The target was ammonia monooxygenase from Pseudomonadota. Its binding site spanned several strands and neighboring loops, with a mix of aromatic, aliphatic and charged side chains.

Target sequence: MAKAKIVRDSDGLFDGIKFNCPACLWSDGTPQAKVLPVSWLPPGETQESPHVAGKPHWGFNGDFENPTLTPSVLQWWGGEGTEVPKHVCHSFVTNGRIQFLGDCTHALAGQTVDLPAMED

Starting minibinder: QFILEDYLEGVHFAEVRYYPERNVANITFQADGGPESKSLSVNDAELEEIRKQLKSYASGPLKVKLVVDKDGDVFISIKAYLKDLRRRNQ

Predicted structure:
Amino acid sequence: MAKAKIVRDSDGLFDGIKFNCPACLWSDGTPQAKVLPVSWLPPGETQESPHVAGKPHWGFNGDFENPTLTPSVLQWWGGEGTEVPKHVCHSFVTNGRIQFLGDCTHALAGQTVDLPAMED
Amino acid sequence: QFILEDYLEGVHFAEVRYYPERNVANITFQADGGPESKSLSVNDAELEEIRKQLKSYASGPLKVKLVVDKDGDVFISIKAYLKDLRRRNQ
């Protein structure tokens, strides 16, 4: 089952890939999919996309069942100047598993788990 | 007041993804240690301030697209190539 999916914009152009991090949810408890610009392109496609040409992007191995992203994925919010506690989610995504680094502020810090399958 | 420049020093490309139904903006940029994303809880006025700051830092027009992800959330993508605002002679 796929653990990552293609994101396309309203014009049908490739706009990165997404996966669900089990530690990062919207306030209503639904998954906040991480949508990442990646240097990989779908086979047989070329796109003019500002996040592709000559820009820092994540690497992606093209395996939607066992995704690998390089380098680490760091997302954070809250903290100083806000009404919410600081949230840090720092991980390596390798071969369909997500390894949370010790600087994470959430309960999965230091653990490695399977990425959840994404529903069609 | 949010100061976007504090996050974008030395950055040549940034993307802001605004989720209107969630009141969240995700700012993706390339830091020294690799790409990062910062999420902010924002209202419309704070988003407009972010757009103004991003535009002032941008080397050209902002690229704005609506993204209607079939299996995900709707968001507005704002992409910018950024000026090299620093002149480093040190």

All structures and effects described here were predicted by a model and remain unverified by experiment.

## Step 1: P35F and S39W

In the starting binder, loop residue P35 rested against target W58 and P71, while S39 in strand 3 touched target W77 and hydrogen-bonded to Q75 and the W76 backbone. Once P35F and S39W were introduced, predicted binding became far looser. No reliable complex emerged; one or both aromatic rings may have been too bulky.

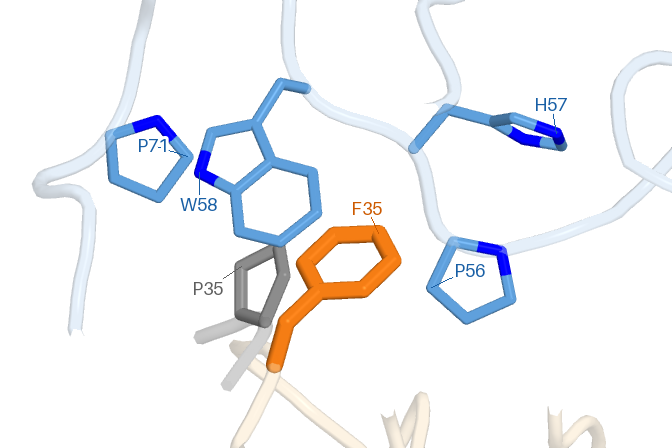
P35F is overlaid on the earlier pose near target W58 and P71, with the old side chain gray, the new one orange and target residues blue. Each close-up shows one of several predicted models, with close polar atoms joined by dashes; a bond that most other predictions lack is treated as absent in the text.

## Step 2: E36R

E36R reversed the charge of a strand 3 residue lying against target L74. The predicted change was a large decrease in binding. The model could not place the variant reliably, leaving the cause unclear.

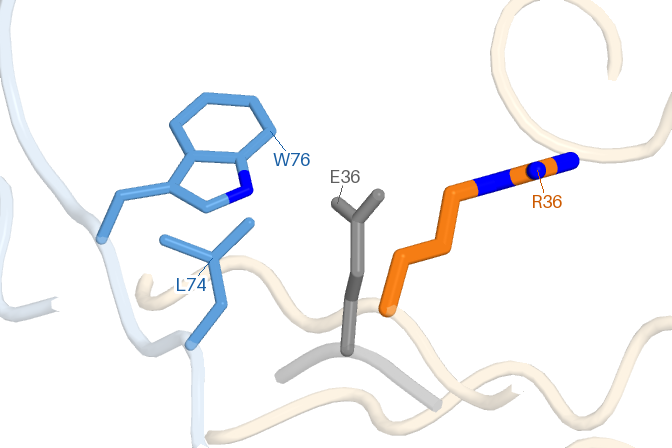
E36R is overlaid on the earlier pose beside target L74 and W76.

## Step 3: F13L and D73A

Binder F13 in strand 1 touched target K55 and P56, and loop residue D73 hydrogen-bonded to target W26. With F13L and D73A, the binder was expected to bind much less tightly. Its placement was uncertain, and neither substitution could be blamed alone.

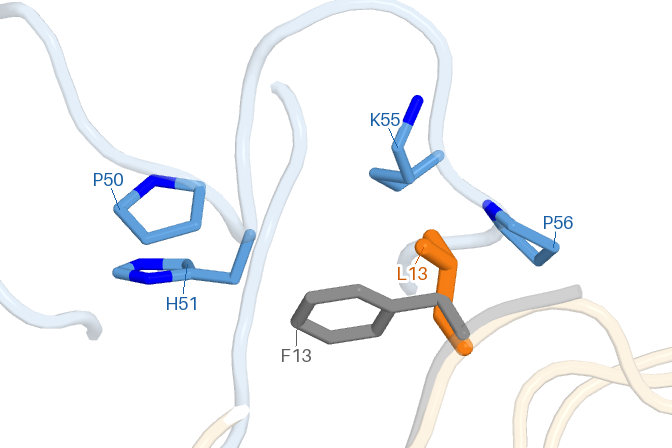
F13L is overlaid on the earlier pose near target H51, K55 and P56.

## Step 4: E15M, R22H and Q30L

Binder E15 in strand 1 sat near the like-charged target D15, loop residue R22 engaged target W26, D28 and T30, and Q30 in strand 2 touched target P56. As a consequence of E15M, R22H and Q30L together, modelled binding worsened sharply. There was no dependable structure to explain why.

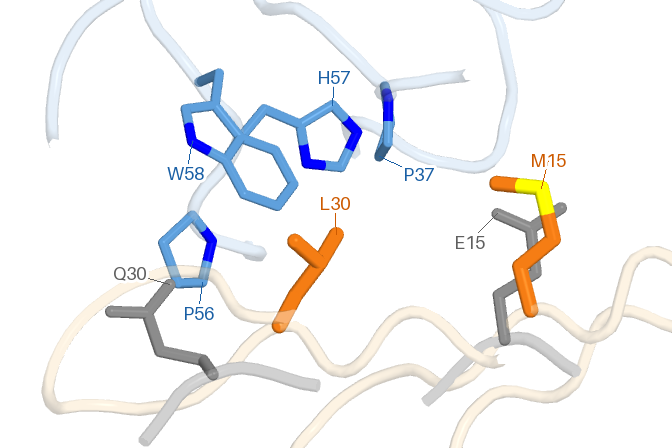
Q30L and E15M are shown with target P37, P56, H57 and W58.

## Step 5: S37I

Binder S37 in strand 3 touched target Q75 and paired through its backbone with L74 and W76. When S37I was tried, binding rose greatly, per the model, and the variant became the current lead.

Isoleucine kept those contacts and also reached target W58, although binder T28 lost touch with target P37. A branched, hydrophobic side chain suits a strand, and covering the tryptophan probably supplied the gain.

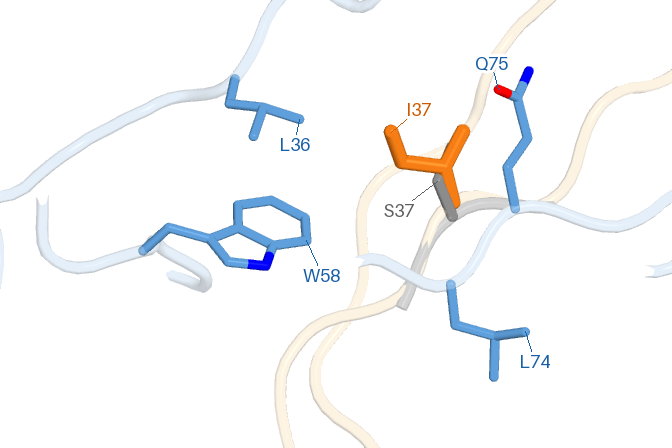
S37I is shown among target L36, W58, L74 and Q75.

## Step 6: Y19R, R22F and Y81A

Binder Y19 in strand 1 and R22 both leaned on target W26, while Y81 in strand 5 grazed target K55. Y19R, R22F and Y81A were a probable impairment to modelled binding.

R19 and F22 still met W26, but A81 made no lasting contact. Position 22 lost its polar links to target D28 and T30, and binder D73 its hydrogen bond to W26. New salt bridges to target K18 apparently did not offset the combined changes.

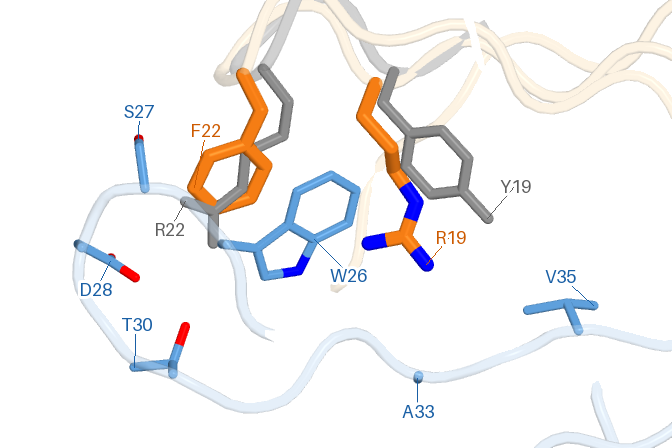
R22F and Y19R are shown near target W26, D28 and T30.

## Step 7: F13K and V67M

In the current lead, F13 touched target K55, and V67 in strand 4 touched target D9. With F13K and V67M in place, the binder was predicted to hold far more loosely. No trustworthy pose resulted, so repulsion between the new lysine and K55 was only a possibility.

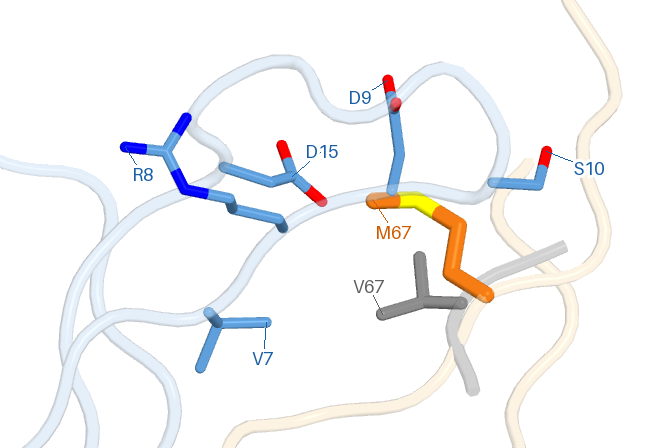
V67M is overlaid on the earlier pose near target V7, D9 and D15.

## Step 8: R22F, V24I and K38I

Binder R22 and strand 2 residue V24 contacted target W26, and K38 in strand 3 lay against target W76. For R22F, V24I and K38I, the computed change was a steep decrease in binding. The bound arrangement was too uncertain to suggest a cause.

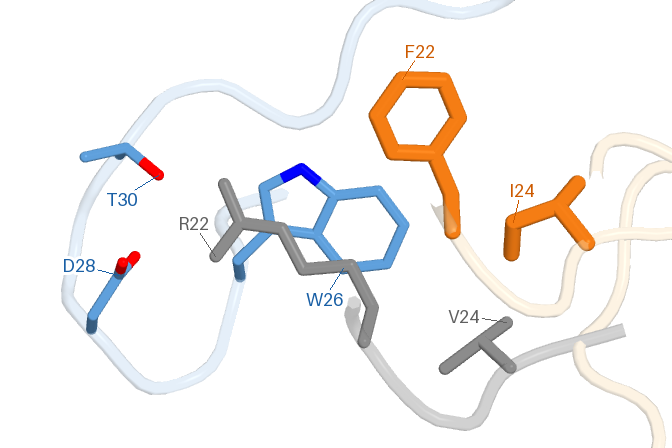
R22F and V24I are overlaid on the earlier pose beside target W26, D28 and T30.

## Step 9: R17Q, T28I and E36R

Binder R17 in strand 1 touched target V35 and hydrogen-bonded to its backbone. T28 in strand 2 met target W58, while E36 touched target L74 and hydrogen-bonded to W76. With R17Q, T28I and E36R, tighter binding was expected, and all three entered the current lead.

Q17 kept the backbone bond, I28 contacted both P37 and W58 of the target, and R36 lay along L74 and W76. Added nonpolar contact may have helped, though no substitution was isolated. E36R had fared badly alone, so its effect probably depended on the surrounding sequence.

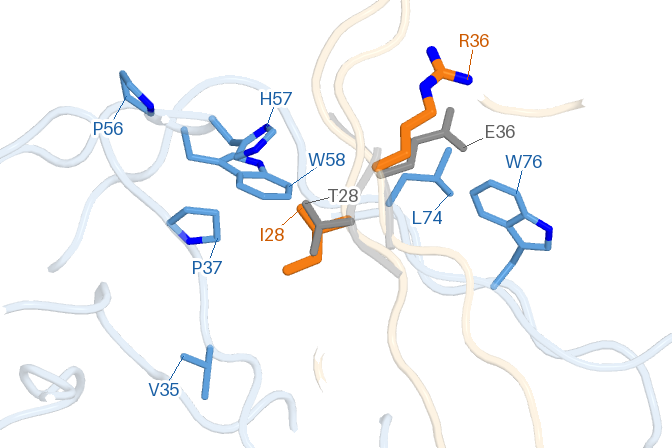
T28I and E36R are shown with target P37, W58, L74 and W76.

## Step 10: Q17Y, G72Q and K79R

Binder Q17 bonded to the target V35 backbone, loop residue G72 brushed target K18, and K79 in strand 5 formed a salt bridge with target D15. Under Q17Y, G72Q and K79R, predicted binding worsened.

Y17 touched V35 without the hydrogen bond, and Q72 met target A33. R79 kept the salt bridge and bonded to the target H51 backbone, but approached positively charged K55. The lost bond or the repulsion could have been responsible.

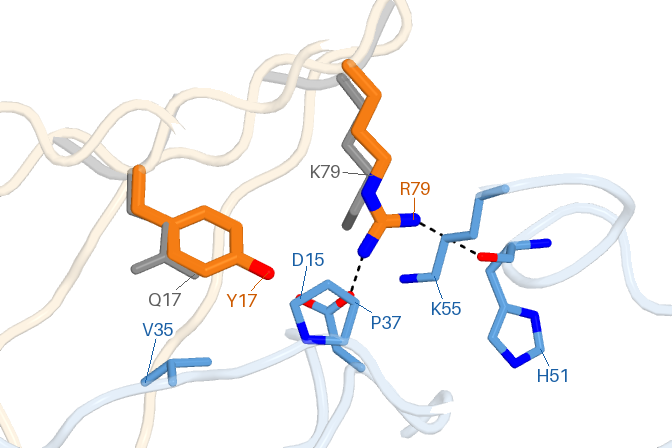
K79R and Q17Y are shown with target D15, V35, H51 and K55.

## Step 11: E15N, V24F and K38L

Binder E15 sat near target D15, V24 against target W26, and K38 against target W76. When E15N, V24F and K38L were tried, binding dropped heavily, per the model.

N15 skimmed target P37 and H51, L38 stayed on W76, and F24 added target Q32 and W77. However, the binder shifted, and its Y7 and K65 lost contacts with target W76 and D9, respectively. The larger ring may have pushed it out of position.

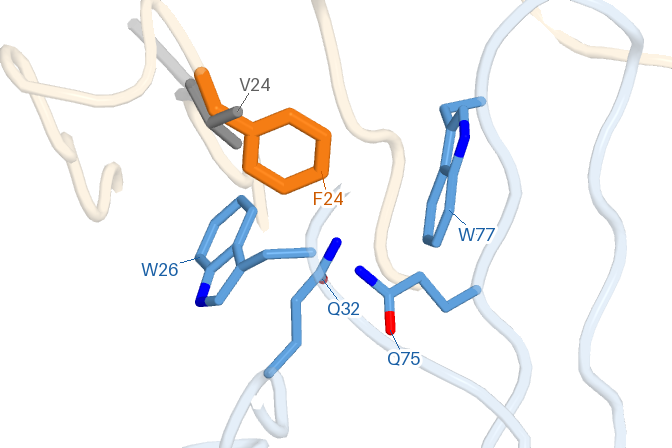
V24F is shown among target W26, Q32, Q75 and W77.

## Step 12: A31G

Binder A31 in strand 2 had no persistent contact with the target. A31G was a probable wash for predicted binding and was not kept. Glycine made no stable contact either, suggesting that the methyl group mattered little.

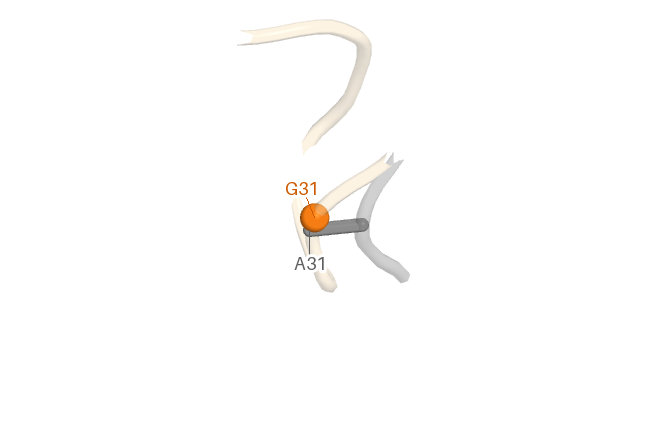
A31G is shown with no target residue close enough to draw.

## Step 13: Q30L and A31G

In the current lead, Q30 hydrogen-bonded to target H57, while A31 had no regular partner. Once Q30L and A31G were made, predicted binding tightened, and both were carried forward.

L30 nestled against target H57 and W58, G31 grazed target P56, and binder F13 gained contact with target H51. Since A31G alone was neutral, leucine's hydrophobic packing was the likelier cause, perhaps assisted by glycine's flexibility.

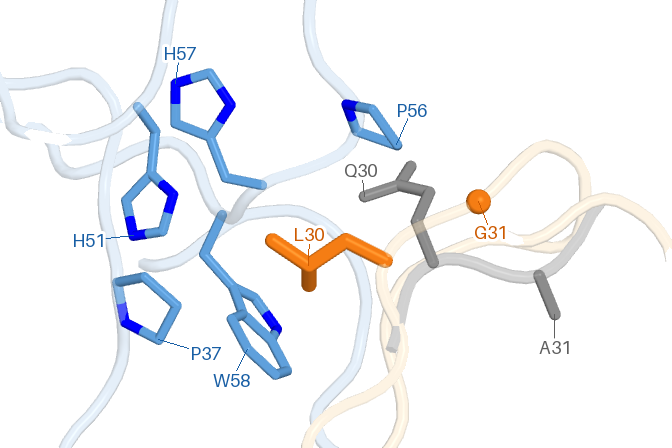
Q30L and A31G are shown near target P56, H57 and W58.

## Step 14: R22M

Binder R22 lay on target W26 and formed a salt bridge with D28. With R22M, the binder was expected to bind about as tightly, and the current lead kept arginine. Methionine preserved only the W26 contact, while binder D71 gained a salt bridge to target K18. The D28 bridge therefore seemed dispensable here.

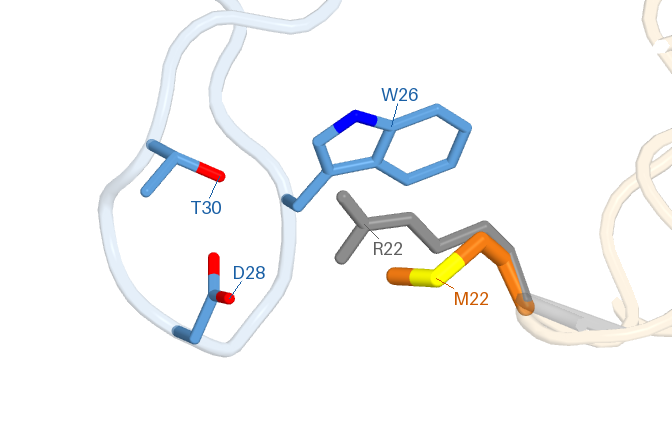
R22M is shown beside target W26, D28 and T30.

## Step 15: P35N and K38L

Binder P35 contacted target W58 and P71, while K38 touched target W76 and paired with negatively charged E80. Following P35N and K38L, modelled binding worsened severely. No credible pose was found, but losing proline's rigidity or lysine's charge might have contributed.

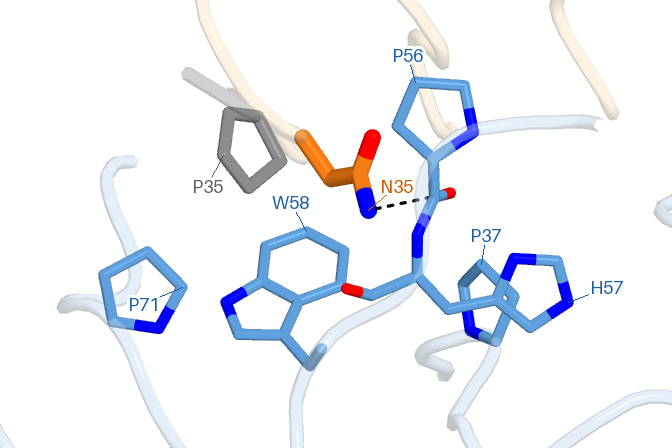
P35N is overlaid near target W58 and P71.

## Step 16: Y7D, R22H and K38N

Binder Y7 in helix 1 and K38 both engaged target W76 and E80, and R22 met target W26 and D28. When Y7D, R22H and K38N were tried, computed binding fell.

D7 made no lasting contact, H22 kept only W26, and N38 touched W76 and bonded to its backbone. Losing the tyrosine packing and both links to E80 was a plausible cause.

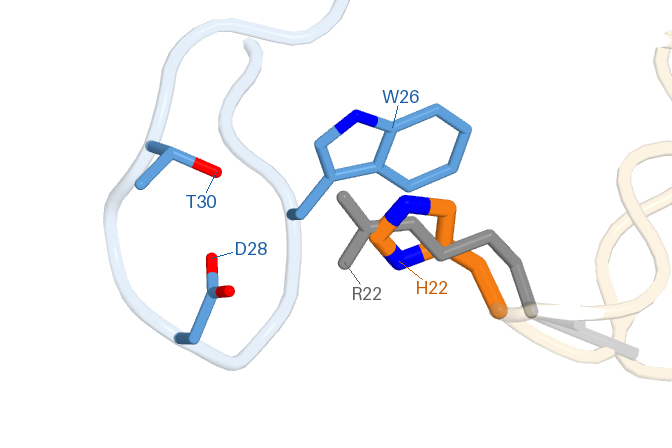
R22H is shown beside target W26, D28 and T30.

## What this target wants from a binder

The best design came from step 13. It carried R17Q, T28I, Q30L, A31G, E36R and S37I and was predicted to bind far better than the start.

Final sequence: QFILEDYLEGVHFAEVQYYPERNVANIIFLGDGGPRIKSLSVNDAELEEIRKQLKSYASGPLKVKLVVDKDGDVFISIKAYLKDLRRRNQ

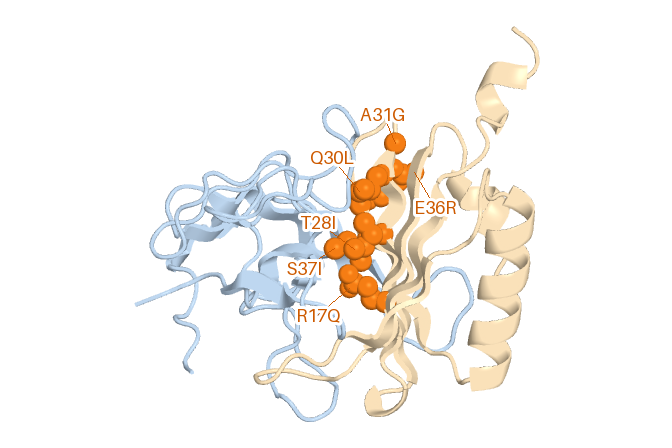
The whole final complex shows the target in pale blue, the binder in pale orange and the side chains that differ from the start as orange spheres.

The predictions favored backbone pairing of binder positions 37 and 39 with target L74 and W76, together with aliphatic side chains around target W58. I37 had the clearest support, followed by L30, while I28 improved the design only as part of a group. P35 completed this patch.

Around it, the favored binder kept Y7 and K38 against target W76 and E80, Y19 and V24 against target W26, and a hydrogen-bond donor at position 17. Position 22 accepted either arginine or methionine, both long and flexible. Binder K65 and K79 met acidic target residues, while D69 and D71 met target lysines.

The predictions disfavored variants that replaced binder F13, P35 or K38, or put large aromatic rings at positions 17, 22, 24 or 39. Those substitutions always came with others, so each is a caution rather than a rule.